Interviewer: The target is a PH domain-containing protein from Pseudomonas, possibly just one domain of it: MTPAEREHDAQLAEAYWATRERKTFAVDMAAGDGRKTTYHRTIYVRASTAQEATDWAREHRSMFNTPKQVGFRARLAGPMELGCTAR

The starting antibody Fv, numbered sequentially along each chain, is: VH: EVQLQESGAELVRPGTSVKMSCKAAGYTFTGYYMGWVKQRPGHGLEWIGDIYPGNGGANYNEKFKGKATLTADTSSSTAYMQLSSLTSEDSALYYCARESWSIPFAYAYWGQGTLVTVSA VL: DIVMTQSPASLSASVGETVTITCRASENIESYLTWYQQKQGKSPQLLVYNANKLAEGVPSRFSGSGSGTQFSLKINSLQPEDFGSYYCQHFYHTPLTFGTGTKLEIK

In silico complex, binder last:
Amino acid sequence: MTPAEREHDAQLAEAYWATRERKTFAVDMAAGDGRKTTYHRTIYVRASTAQEATDWAREHRSMFNTPKQVGFRARLAGPMELGCTAR
Amino acid sequence: EVQLQESGAELVRPGTSVKMSCKAAGYTFTGYYMGWVKQRPGHGLEWIGDIYPGNGGANYNEKFKGKATLTADTSSSTAYMQLSSLTSEDSALYYCARESWSIPFAYAYWGQGTLVTVSA
Amino acid sequence: DIVMTQSPASLSASVGETVTITCRASENIESYLTWYQQKQGKSPQLLVYNANKLAEGVPSRFSGSGSGTQFSLKINSLQPEDFGSYYCQHFYHTPLTFGTGTKLEIK
Repeated sequence: MTPAEREHDAQLAEAYWATRERKTFAVDMAAGDGRKTTYHRTIYVRASTAQEATDWAREHRSMFNTPKQVGFRARLAGPMELGCTAR
Repeated sequence: EVQLQESGAELVRPGTSVKMSCKAAGYTFTGYYMGWVKQRPGHGLEWIGDIYPGNGGANYNEKFKGKATLTADTSSSTAYMQLSSLTSEDSALYYCARESWSIPFAYAYWGQGTLVTVSA
Repeated sequence: DIVMTQSPASLSASVGETVTITCRASENIESYLTWYQQKQGKSPQLLVYNANKLAEGVPSRFSGSGSGTQFSLKINSLQPEDFGSYYCQHFYHTPLTFGTGTKLEIK
């Protein structure tokens, strides 16, 4: 997807998930050395809240070979990013 | 050199909207989260939300959902925040700040702030 | 939401003294804690990230410590340029809340 398509997809995410109790979150896991990124991976987690999704990723970090010092950021996954819409 | 240049001060009436900008230079705009922070005298710093311009994904503090809308224009390397239905509680200094995947999450670079004054 | 509480709210100290500012998180945030300095009329400036790592260009008289729920910023041999406000912020999960702030005044 182009940057414009990604932005549009992100704007659709809120509405797409608004009526669903369980949502798909994209959880970015990243680490660096102060100058450059040394690890980056996005995983997708089914959860009710961003905090729940983040907690799951944090608990299961060994499955993804993360460094010990890794940051987490959860966002609602866009429907286009997941292949869930014709748009 | 990383630079974040925010738009100028705004004097606006209650019930209207305002859109401020944060122009980024000196780095790859799409590779870093951009955060937005509110500061009022006596209330310290409040995190509004952030946006990742590489995919347009935004995260909001629940307190600001419906109030703030974060967008990014990758062609101009500019992040935007729109505040709607303005009240006197929205009078504040608003910062943009850059986060990096290459620094364990911290706001290493800040804009100079946009002062919003909501006055009848 | 994780509540970040700083103490003291304000502090006066003389040049050359050592001061310690604390930040307490309402939940375990591991080491995802950042310290900022804000001088009057200026934007916040990064001092410490990941609880104990000094940002580039920050004098070695600053040090951060702690993990879990309790964190400290220590300033050794206080200098005139160190006065201002200090804030902690967590980066554990959104919202990325800030501490309540500590105002440091130099006698």

Designer: All structures and outcomes here are computed by a structural model, so they are plausible but unverified.

Interviewer: With H: and L: marking heavy and light chains, and target residues unprefixed, what do H:Gly31→Ser and H:Pro104→Leu do?

Designer: The variant comes out far ahead in the prediction and becomes the reference. In CDR-H3, proline only grazes Gly32, whereas leucine lies against Ala31, Gln69, Val70 and Gly71. Position 31 makes no lasting contact either way, so the added nonpolar packing is the likelier cause, though it isn't isolated.

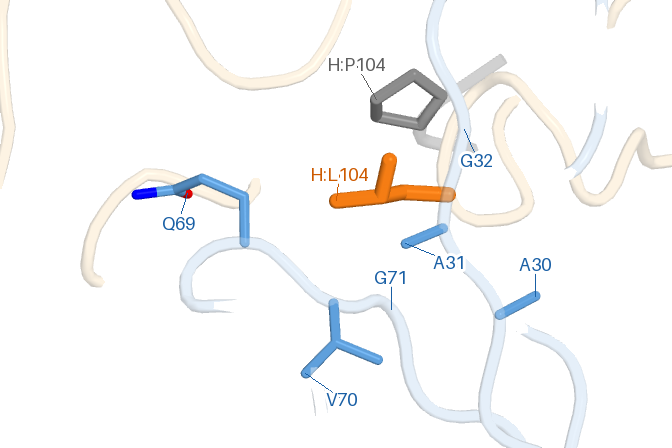
H:Pro104→Leu beside Ala31, Val70 and Gly71, with the old side chain gray, the new one orange and target residues blue. Only one of the repeated predictions is pictured each time, with dashes for its possible hydrogen bonds; the text counts only contacts that most of the models share.

Interviewer: What about H:Tyr33→Lys, H:Ser102→Gly and H:Leu104→Ile?

Designer: The predicted effect is strongly negative, with no reliable pose. In the reference, H:Tyr33 hydrogen-bonds to Asp28 and rests against Arg73 and Arg75, while H:Ser102 bonds to the Gly34 backbone. Lysine may be repelled by those arginines, and glycine may loosen the loop.

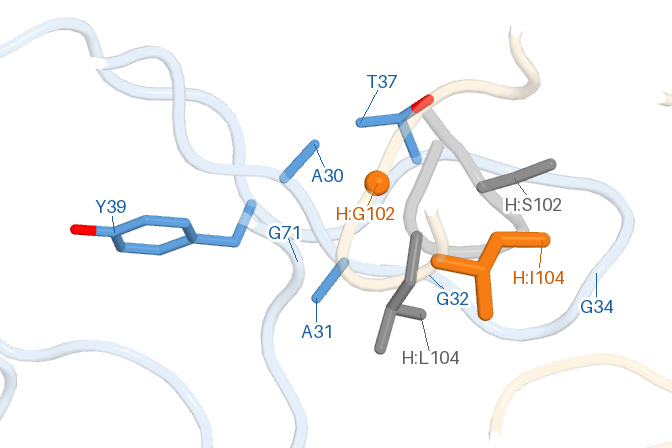
H:Ser102→Gly and H:Leu104→Ile near Ala31, Gly34 and Gly71, overlaid on the reference pose.

Interviewer: And H:Asn55→Thr with L:Phe91→Arg?

Designer: This pair comes out ahead in the prediction and is carried forward. Position 55 in CDR-H2 gives up a hydrogen bond to the Leu76 backbone, and L:Arg91 in CDR-L3 sits near the like-charged Arg73. H:Glu99 gains packing on Arg73, but the contacts don't really explain the improvement.

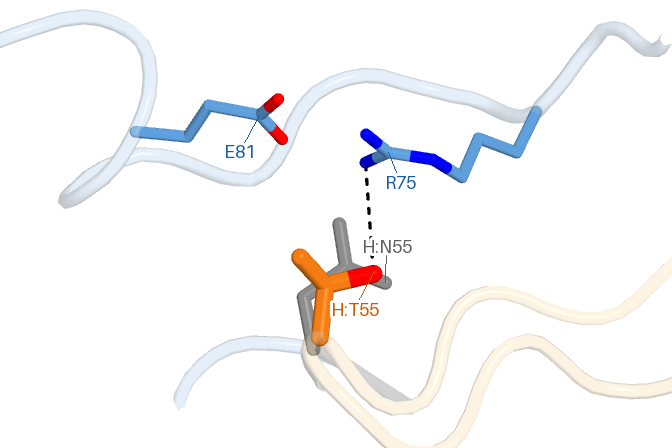
H:Asn55→Thr near Arg75 and Glu81, with the old binder overlaid on the new pose.

Interviewer: How do H:Asp50→Glu, H:Glu99→Arg and L:Tyr49→Lys fare?

Designer: They fall far behind in the prediction, and the model cannot place the binder confidently. Both original acids form salt bridges with Arg73, so lengthening one and reversing the other's charge probably disrupts that pairing. The framework tyrosine that bonds to Gly34 is also gone.

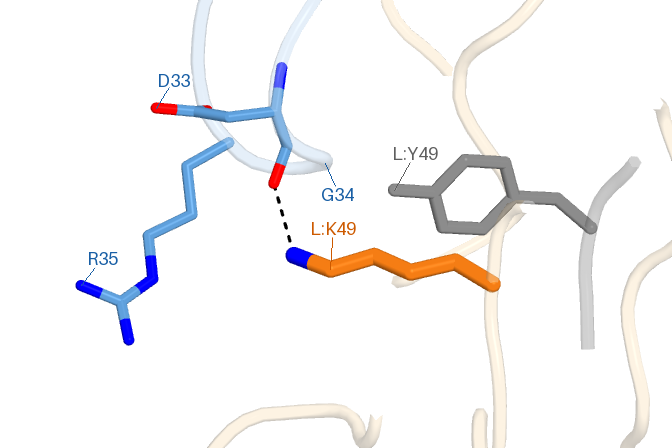
L:Tyr49→Lys beside Asp33, Gly34 and Arg35.

Interviewer: What happens with H:Tyr33→Phe, H:Gly57→Glu and H:Ile103→Val?

Designer: The predicted effect is positive, and all three enter the reference. H:Phe33 loses the Asp28 hydrogen bond but keeps its ring against Arg73 and Arg75. Valine meets Gly34 as isoleucine does. Where glycine offers no stable contact, H:Glu57 reaches Arg75 and Leu76 and bonds to the latter's backbone, which may outweigh a few contacts lost elsewhere.

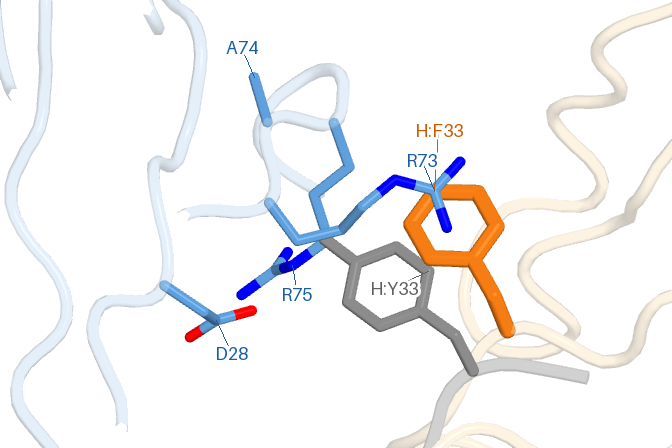
H:Tyr33→Phe with Asp28, Arg73 and Arg75.

Interviewer: What of H:Glu57→Asp, H:Ser102→Ile and L:Asn50→Gln?

Designer: That variant comes out behind in the prediction. Aspartate keeps Leu76 but loses Arg75, and glutamine adds packing on Gln69. Isoleucine touches Gly34, Arg35 and Lys36, yet the backbone bond to Gly34 disappears, along with the contacts H:Val103 and L:Tyr49 make there. The branched side chain may unseat this target loop.

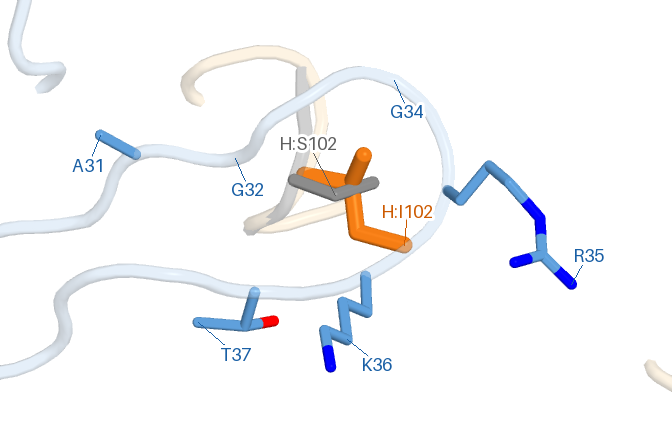
H:Ser102→Ile beside Gly34, Arg35 and Lys36.

Interviewer: And L:Tyr32→Phe with L:Asn50→Leu?

Designer: Their predicted effect is large and negative. The CDR-L1 ring still meets Arg58 and Phe72, but without its hydroxyl the bond to the Val70 backbone is lost. That is a plausible cause, although leucine, now against the polar Gln69, could contribute.

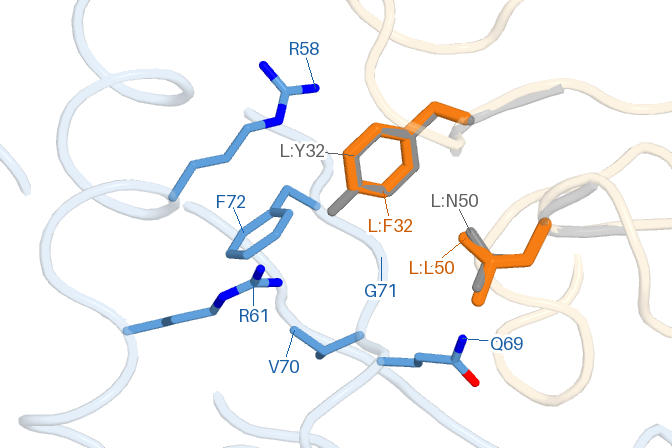
L:Tyr32→Phe and L:Asn50→Leu among Arg58, Gln69, Val70 and Phe72.

Interviewer: What do H:Phe33→Tyr and H:Tyr107→Arg give?

Designer: A variant far behind in the prediction. The pose moves, the restored tyrosine keeps Arg73 but not Arg75, and H:Glu57 loses its Leu76 bond. Earlier references accommodate H:Tyr33, so an indirect effect of H:Arg107 is possible, though neither residue at 107 steadily touches the target.

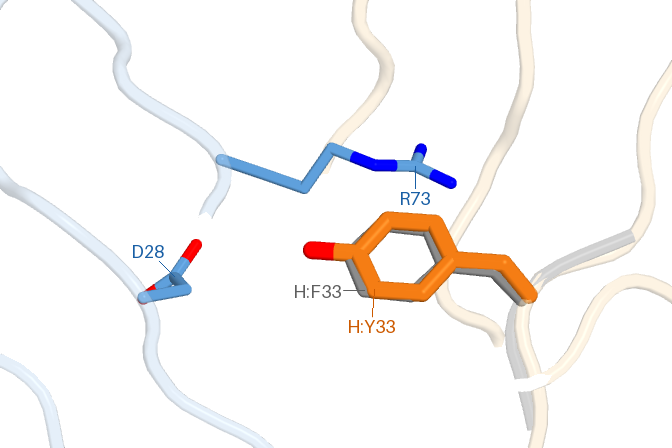
H:Phe33→Tyr near Asp28 and Arg73, with the old binder overlaid on the new pose.

Interviewer: How about H:Val103→Ala and L:Tyr49→Leu?

Designer: The predicted effect is sharply negative. Both smaller side chains merely brush Gly34, and the tyrosine's hydrogen bond vanishes. The binder shifts, with H:Ser102 pairing with the backbone of Gly32 instead of Gly34. The original side chains seem to help hold that loop in register.

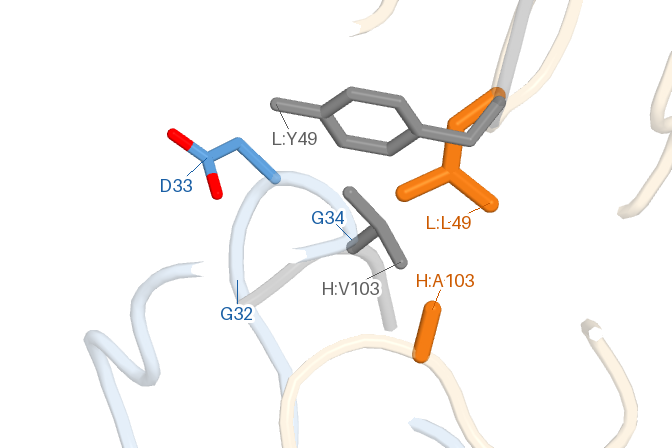
H:Val103→Ala and L:Tyr49→Leu near Gly32, Asp33 and Gly34, with the old binder overlaid on the new pose.

Interviewer: What comes of H:Asn59→Arg, H:Ser102→Phe and L:Tyr32→Ser?

Designer: They land far behind in the prediction, without a trustworthy pose. Arginine adds positive charge near Arg73, phenylalanine may crowd the Gly34 loop, and serine removes the ring lying against Arg58 and Phe72. Any of these could be responsible.

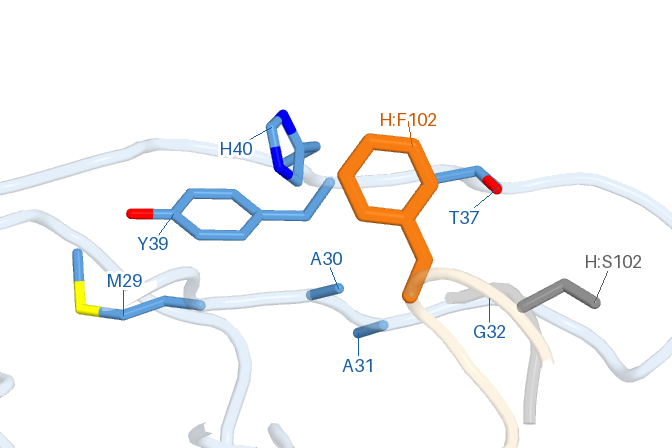
H:Ser102→Phe near Ala31, Gly32 and Thr37, overlaid on the reference pose.

Interviewer: And H:Phe33→Met, H:Phe105→Tyr and L:Tyr49→Trp?

Designer: Together they have a strongly negative predicted effect. H:Phe105 nestles among Asp28, Ala30, Gly71, Phe72 and Arg73, whereas tyrosine only skims Asp28 and Arg73, perhaps lacking room for its hydroxyl. Methionine hardly reaches Arg73, and tryptophan loses Gly34. The pose shifts, and the H:Asp50 salt bridge breaks.

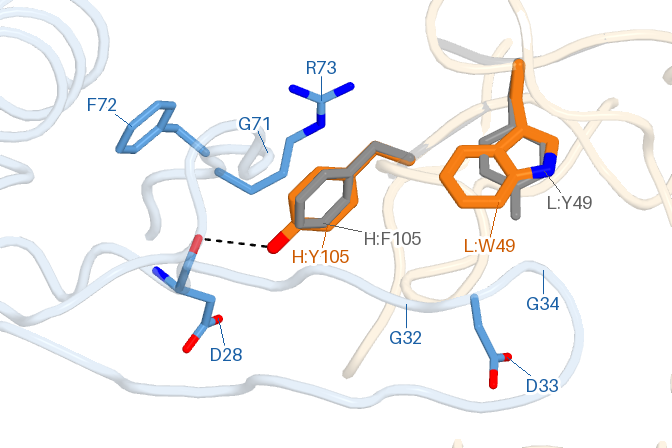
H:Phe105→Tyr and L:Tyr49→Trp near Asp28, Gly34 and Arg73, with the old binder overlaid on the new pose.

Interviewer: What about L:Glu30→Asp and L:Tyr92→Phe?

Designer: The variant comes out about level in the prediction, so the reference stays. Either acid only brushes the helix carrying Arg58. Position 92 bonds to Arg58 through its backbone, and phenylalanine preserves both that bond and the packing, so this hydroxyl looks dispensable.

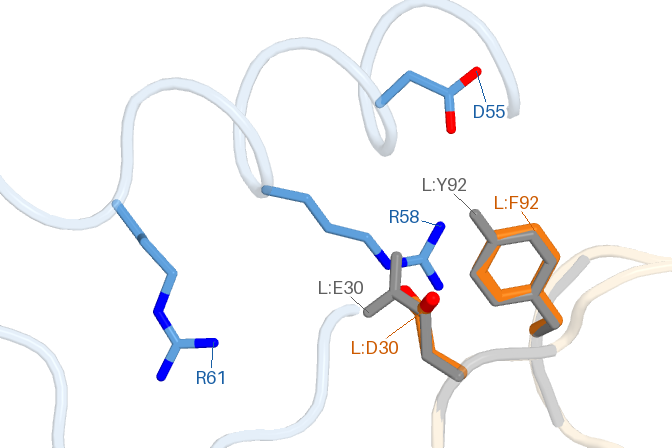
L:Glu30→Asp and L:Tyr92→Phe beside Asp55, Arg58 and Arg61.

Interviewer: How do H:Glu57→Ile and L:Lys53→Asn compare?

Designer: Their predicted effect is roughly neutral, and neither is kept. Isoleucine retains packing on Leu76 but loses the hydrogen bond and Arg75. Asparagine bonds to Gln69 as lysine does, while L:Asn50 and H:Leu104 gain contacts there that may compensate. Glutamate at 57 thus appears replaceable.

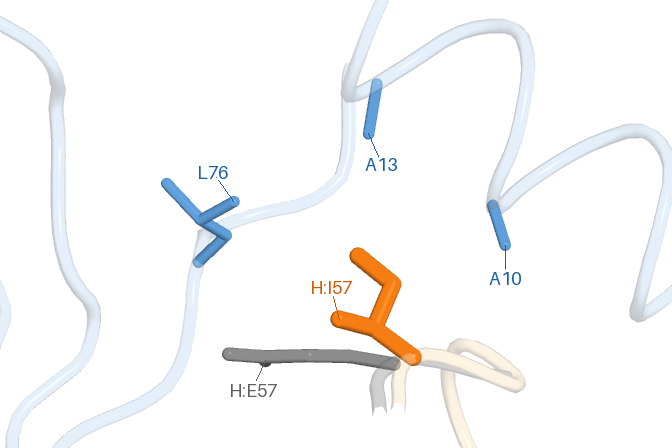
H:Glu57→Ile near Ala10, Ala13 and Leu76, with the old binder overlaid on the new pose.

Interviewer: What do H:Phe33→Ser and L:Asn52→Asp do?

Designer: They put the variant far behind in the prediction. Serine scarcely reaches Arg73, and H:Asp50 loses its salt bridge, despite a new one between L:Glu30 and Arg61. Position 52 gives up only a faint touch on Gln69, so the missing ring is the likelier cause.

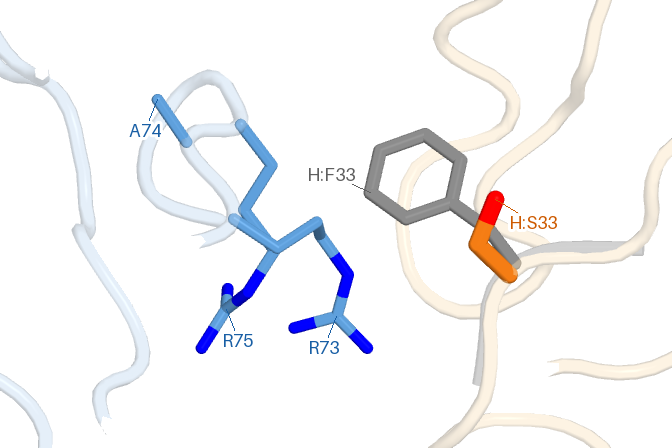
H:Phe33→Ser beside Arg73, Ala74 and Arg75.

Interviewer: And H:Glu57→Asp with H:Ser102→Gln?

Designer: The prediction is essentially unchanged, as is the reference. Aspartate again holds Leu76, while glutamine lies along Gly34, Arg35 and Lys36 with the backbone bond intact. This suggests that the earlier setback involving H:Asp57 owes more to H:Ile102 or L:Gln50.

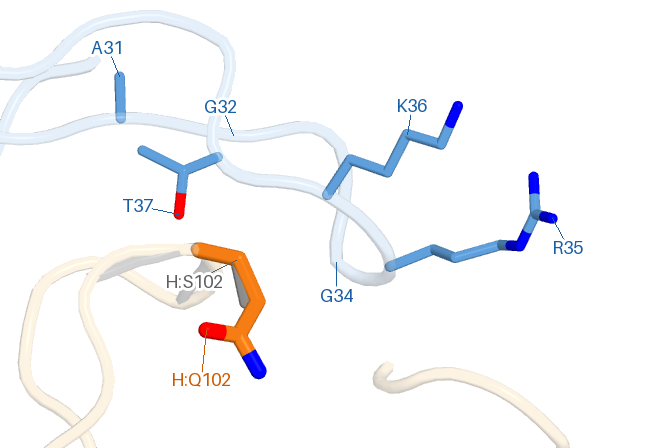
H:Ser102→Gln beside Gly34, Arg35 and Lys36.

Interviewer: What about H:Trp101→Gln and L:Tyr32→Ile?

Designer: The predicted effect is heavily negative, and no dependable pose emerges. In the reference, tryptophan covers Ala30, Thr37 and His40, while tyrosine spans Arg58, Val70 and Phe72. The replacements probably cannot fill those surfaces, though their effects can't be separated.

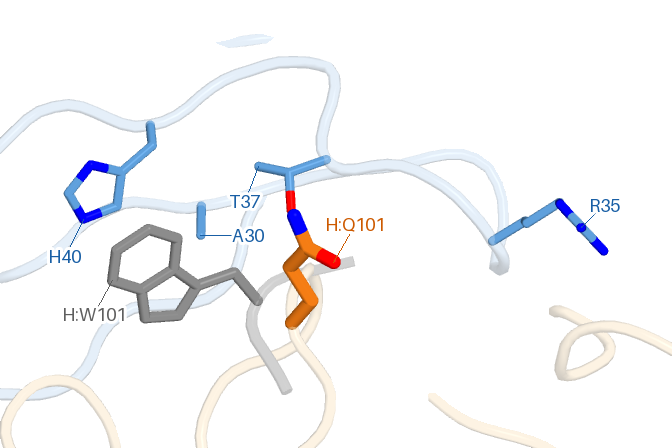
H:Trp101→Gln near Ala30, Thr37 and His40, overlaid on the reference pose.

Interviewer: Which design is best overall?

Designer: The one carrying H:Gly31→Ser, H:Tyr33→Phe, H:Asn55→Thr, H:Gly57→Glu, H:Ile103→Val, H:Pro104→Leu and L:Phe91→Arg. It comes out far ahead of the start in the prediction, with a confidently modelled interface.

Its sequence is: VH: EVQLQESGAELVRPGTSVKMSCKAAGYTFTSYFMGWVKQRPGHGLEWIGDIYPGTGEANYNEKFKGKATLTADTSSSTAYMQLSSLTSEDSALYYCARESWSVLFAYAYWGQGTLVTVSA VL: DIVMTQSPASLSASVGETVTITCRASENIESYLTWYQQKQGKSPQLLVYNANKLAEGVPSRFSGSGSGTQFSLKINSLQPEDFGSYYCQHRYHTPLTFGTGTKLEIK

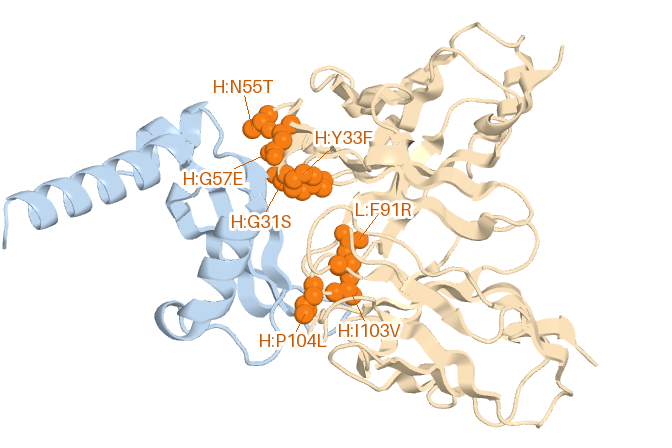
The whole final complex, with the target pale blue, the binder pale orange and side chains that differ from the start as orange spheres.

Interviewer: So what does this target want from a binder?

Designer: The predictions favor acids at H:50 and H:99 around Arg73, with an aromatic ring at H:33 against Arg73 and Arg75. They favor H:Trp101, H:Leu104 and H:Phe105 covering the strands around Ala30 and Gly71. The Gly34 loop appears best held by a backbone bond from serine or glutamine at H:102, flanked by L:Tyr49 and valine or isoleucine at H:103. L:Tyr32 supplies both a ring and a hydrogen bond to Val70, while H:57, L:30, L:53 and L:92 allow some variety.

Since substitutions come in groups, these individual preferences are inferences. The predictions argue against removing those rings, shrinking the side chains around Gly34, putting bulky hydrophobic residues at H:102, or adding positive charge to the heavy chain near Arg73, although the nearby L:Arg91 is tolerated.